# Designing a minibinder for a DinB-like protein

The target is a DinB-like domain-containing protein from Gemmatimonadota.

Target sequence: MTTPTLEWWQRGPIDGIPDMLQPVAHMLLQMRDEVPAVVSALPLQAWNARPANVASVGYHVRHIAGVLDRLFTYSRGESLNDEQFAALRREGDAVVEGEPAILLDRLSARVDVCLAELRRIDASTLADVRLIGRAKLPSTVLGCIVHGAEHSMRHLGQLIVTARVATETGA

Starting binder: GLVELALELLILADDSDVITPDQQNHLVEALDRVSAASGDPDRQRARYNEFLRLAAEFAGGRMDPQVEFYARQ

In silico complex, binder last:
């Protein structure tokens, strides 16, 4: 195992993924590298801390996995199932002893599922319309997928700051 | 059904960053009340309307078109 010296966007194409989806793959891989790097050594208290009443580290880890699952589901033109609804309800749950490793494993596995799906997507369909929910909010196959990766990076940024504040104020 | 519609609005609000985590928890509690009334359509509709009122309040008007759409369902 080597520590990468460059961010994924400067490491060239990921094999088997369409050119138009390479930025998505790079963002997912970057998030998957950075989340464990930030949180693996945190004590359980820091995973649950909510400085300034913002979302906890634990929330962000669960939410990133959930939003990727939901946005890729929308990209396929599908509705959410009962398990996906239940997962949303649990995103705010306290993290208990033993769970951090499980949550990180699930996040990493979610990225693997997403990468495998990116390899299967026919690039000619990326502009196909996707109407989200009963309100028919407009998007496309590509729009859903890019939003999933973008939203993951937004929460990574929030997670980094929250983790730092939680350890500095709790020390 | 009404539970699914409420969840769609909650997901939209959460993914759009227009509600706080505390407000999200309150909406999850309201959603649970909608789900608990599944055997009583009149009660379930009333609880769904309460959920929509809270969502509109918490979003501060930023999701009023969406709330209006879901109110018509």

All structures and binding changes here are computed, not measured, and reflect how a structure prediction model judges each variant's interface.

## Binder helix 1 and the adjoining loop

Problem: What does I11A, in helix 1, do to the starting design?

Solution: Predicted binding is far stronger, and this design becomes the baseline. Binder I11 rests against target L80, F85 and L88, whereas alanine only grazes R70, Y74, L80 and L88. Binder L7 now reaches target R89, and binder D14 hydrogen-bonds to target H63. A smaller side chain may let the helix settle more favorably.

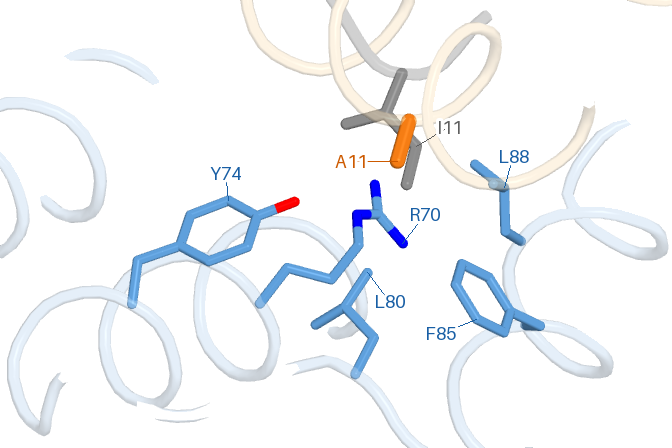
I11A is shown with the old side chain gray, the new one orange, and target R70, Y74, L80, F85 and L88 blue. In every panel, a dashed line is a polar contact in that particular model; the text counts only contacts that most of the models share.

Problem: How does A11M fare at the same position?

Solution: It ranks far lower, so A11 stays. Methionine lies against target Y74 and L80, but binder D14 loses its contacts with target Y59 and L88. As with isoleucine, bulk here seems to compromise neighboring interactions.

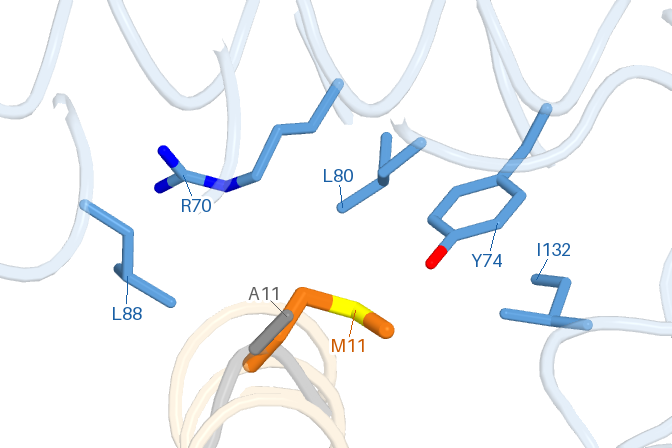
A11M appears with target R70, Y74, L80 and L88.

Problem: What follows from E8Q in helix 1?

Solution: Predicted affinity falls. Binder E8 forms a salt bridge with target R134 and hydrogen-bonds to its backbone. Neutral glutamine does neither and leans on target F85, suggesting that the charge holds this side chain in place.

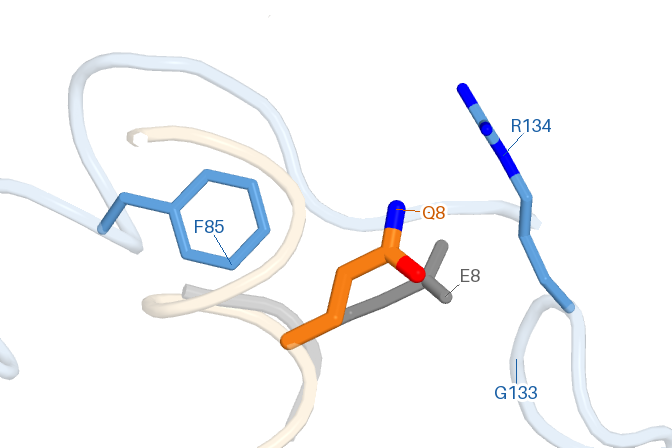
E8Q is drawn beside target F85, G133 and R134.

Problem: How does the loop mutation D17I compare with the baseline?

Solution: Predicted binding is far weaker. Binder D17 hydrogen-bonds to target H151 and H155 and pairs with the positive R154. Isoleucine still touches H151 and R154, but its hydrocarbon cannot supply the polar bonds this patch appears to need.

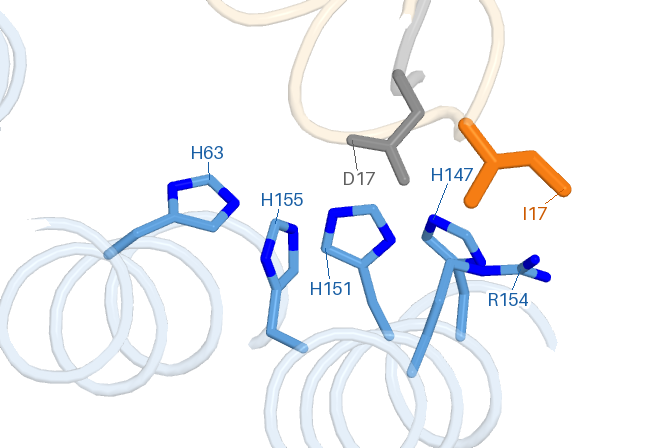
D17I is shown among target H151, R154 and H155.

## The contact faces of binder helices 1 and 2

Problem: What is the effect of L31I in helix 2?

Solution: The design ranks higher and becomes the baseline, carrying I11A+L31I. Binder L31 presses against target R89, while isoleucine, branched nearer the backbone, only brushes it. The contacts do not explain the gain.

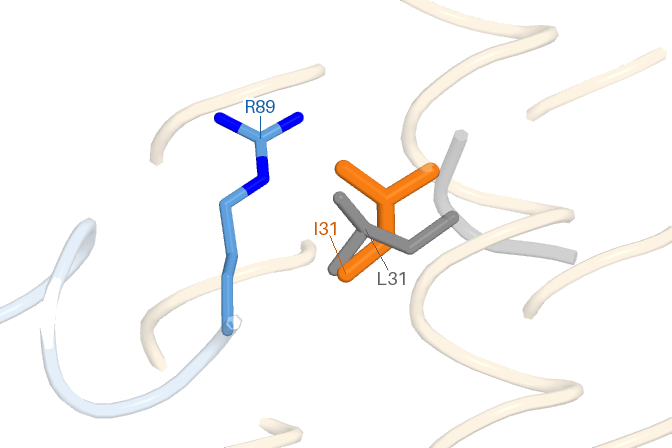
L31I appears next to target R89.

Problem: What happens with D14A in helix 1?

Solution: Predicted affinity falls. Binder D14 hydrogen-bonds to target Y59 and H63, forms a salt bridge with R70 and touches L88. Alanine makes only glancing contacts. It removes a negative charge near target E91, but that relief apparently cannot repay the lost bonds.

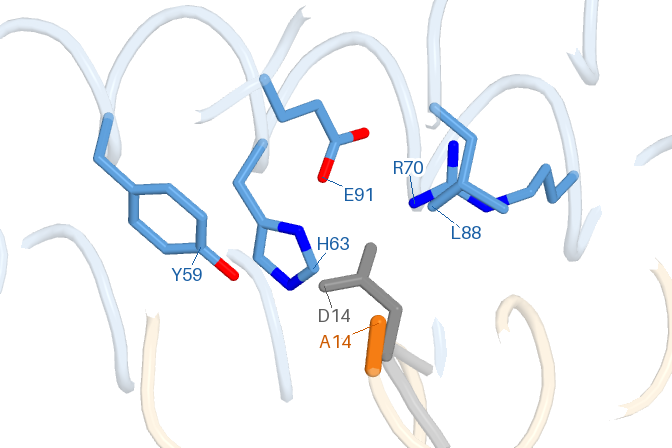
D14A is drawn with target Y59, H63, R70, L88 and E91.

Problem: Where does E4D, early in helix 1, rank?

Solution: It ranks about level with the baseline, which keeps E4. The shorter acid loses a salt bridge to target R134 and sits near the similarly charged target D82. That bridge may therefore contribute little.

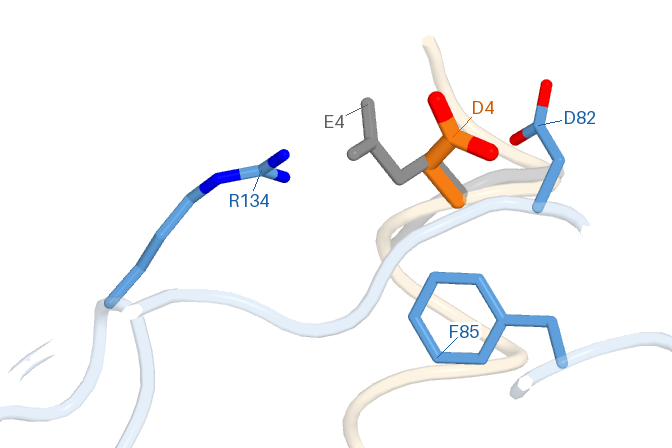
E4D is shown near target D82, F85 and R134.

Problem: What does D32N do in helix 2?

Solution: The mutation weakens predicted binding. A salt bridge to target R89 becomes a hydrogen bond. Since aspartate and asparagine are similar in size, the charge probably makes the difference.

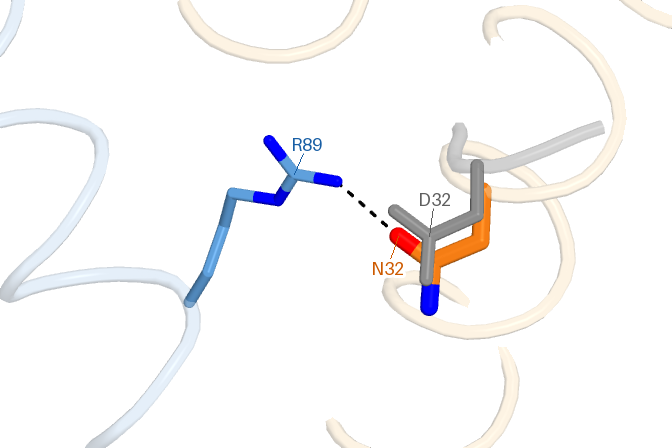
D32N appears beside target R89.

Problem: How does the design respond to L7S in helix 1?

Solution: Predicted affinity falls sharply. Binder L7 lies against target F85 and R89, while serine reaches only F85. A small polar group likely covers the aromatic ring and the arginine's carbon chain less well.

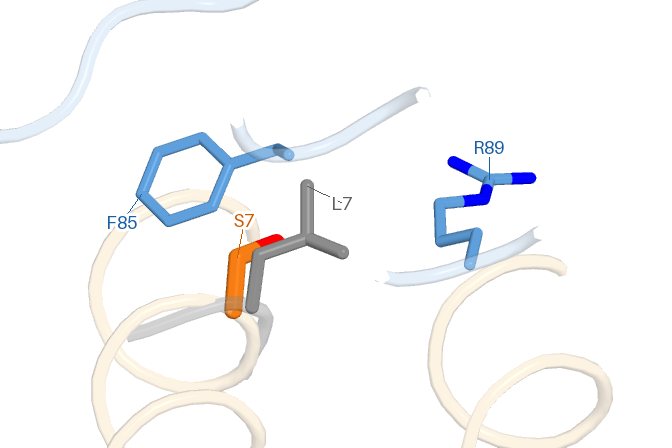
L7S is drawn with target F85 and R89.

Problem: What comes of D14E in helix 1?

Solution: This design ranks far lower. Glutamate keeps the bonds to target H63 and R70 and remains near E91, but loses Y59 and L88. Binder D17 also loses its hydrogen bond to target H63. Taken with D14A, this suggests that the site needs aspartate's length as well as its charge.

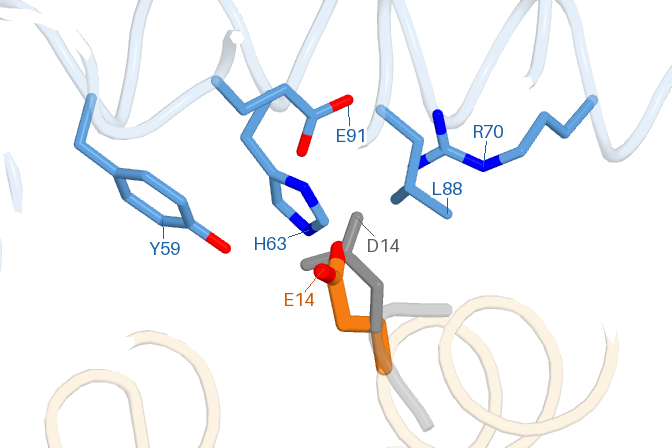
D14E is shown among target Y59, H63, R70, L88 and E91.

## Around the turn between binder helices 1 and 2

Problem: How does Q24R in helix 2 fare?

Solution: Predicted binding is weaker. Arginine keeps glutamine's hydrogen bond to the target L88 backbone and adds a salt bridge to E91, but touches Y59 without hydrogen-bonding to it. Binder D14 meanwhile loses its contacts with target R70 and L88, and these losses may outweigh the new bridge.

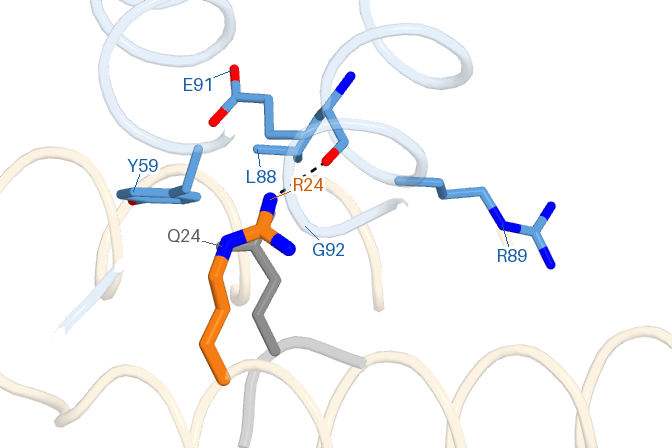
Q24R appears with target Y59, L88 and E91.

Problem: What is the result of D22L, early in helix 2?

Solution: It ranks far below the baseline. Binder D22 forms a salt bridge with target R50, which leucine cannot do. That loss is a plausible cause, but the variant's modelled placement is too uncertain to read contacts from.

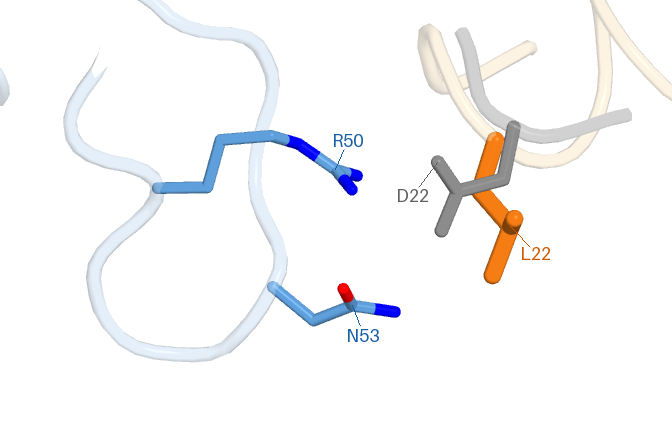
D22L is drawn with target R50 and N53.

Problem: What does L12W change in helix 1?

Solution: Predicted affinity falls. Both side chains rest on target L137, but with tryptophan, binder F69 loses contact with target R134, and binder D17 loses its hydrogen bond to target H63. The larger ring may disturb the fit without gaining a partner.

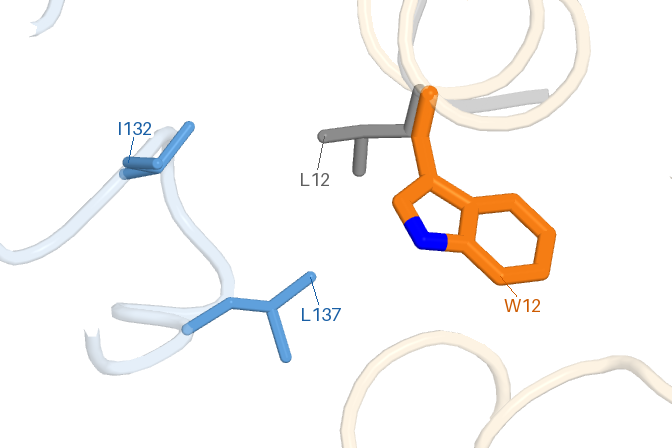
L12W is shown beside target I132 and L137.

Problem: Where does the loop mutation D17S rank?

Solution: It ranks far lower. Serine keeps a hydrogen bond to target H151 but gives up those to H63 and H155, along with the R154 salt bridge. Binder F69 also leaves target R134 and A135. Considering D17I too, this site appears to need a carboxylate.

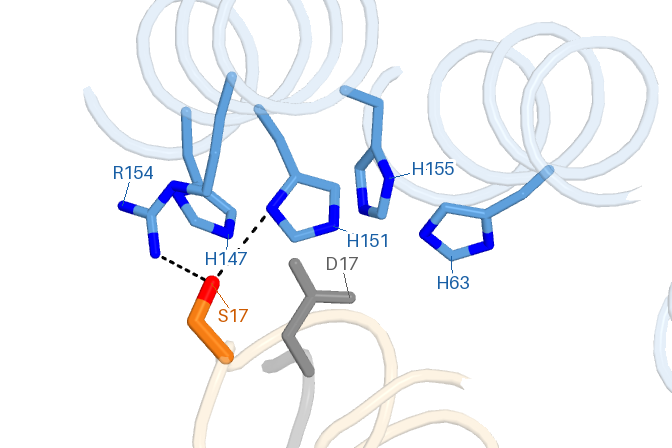
D17S appears among target H63, H151, R154 and H155.

Problem: What follows from P21Q, near the start of helix 2?

Solution: Predicted affinity rises, and the mutation joins the baseline. Proline sits against target A55 and Y59. Glutamine contacts target R50, Y59 and G92, and hydrogen-bonds to R50 and the backbones of S56 and G92. Its flexible amide probably helps by engaging polar groups that proline's ring cannot bond with.

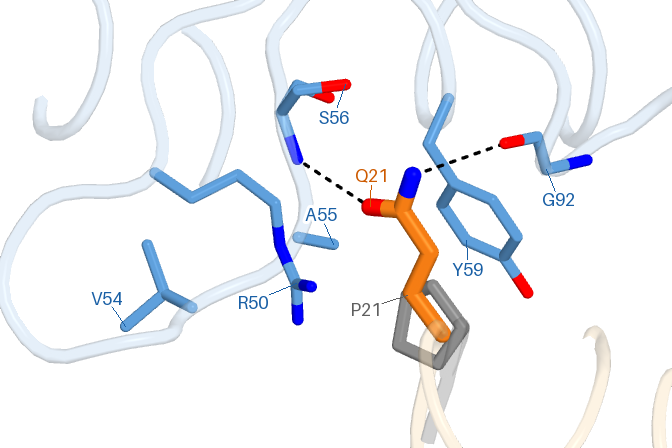
P21Q is drawn with target R50, A55, S56, Y59 and G92.

Problem: With binder Q21 in place, what does Q24R do?

Solution: Predicted binding is weaker, so Q24 stays. Arginine retains the bond to the target L88 backbone and leans on Y59 and E91, but binder Q21 and N25 lose their hydrogen bonds to the target G92 backbone. In both backgrounds, arginine seems to unsettle its neighbors.

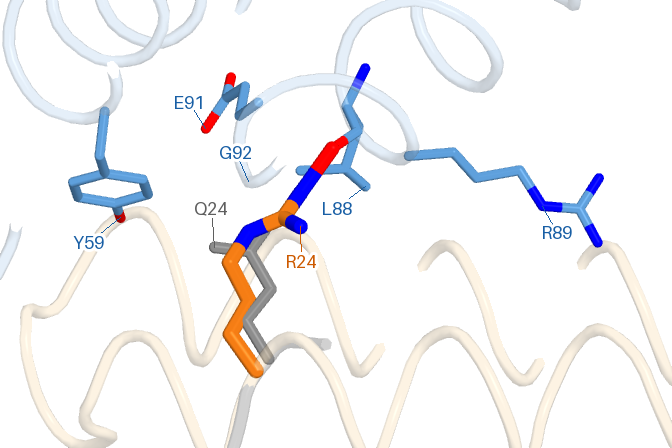
Q24R is shown near target Y59, L88, E91 and G92.

## The whole interface

The best design is I11A+L31I+P21Q. It ranks far higher than the start, and its interface is predicted with confidence.

Final binder: GLVELALELLALADDSDVITQDQQNHLVEAIDRVSAASGDPDRQRARYNEFLRLAAEFAGGRMDPQVEFYARQ

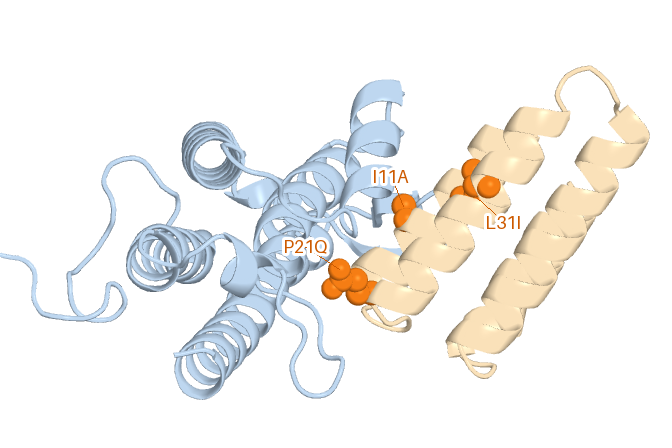
The final complex shows the target in pale blue and the binder in pale orange, with the I11A+L31I+P21Q side chains as orange spheres.

The predictions favor a binder that meets the target's arginines with acids: binder E8 with R134, D14 with R70, D17 with R154, D22 with R50 and D32 with R89. Aspartate is preferred at binder position 14, where it also bonds to target Y59 and H63, and at 17, where it bonds to target H151 and H155.

They also favor leucine at binder positions 7 and 12, against target F85 and L137 respectively, a small alanine at 11, and glutamines at 21 and 24 that bond to the target's backbone. Isoleucine is preferred at binder position 31, for reasons that remain unclear. For predicted affinity, avoid bulk at binder positions 11 and 12, serine at 7, a longer acid at 14, arginine at 24, and loss of charge at 8, 14, 17, 22 or 32.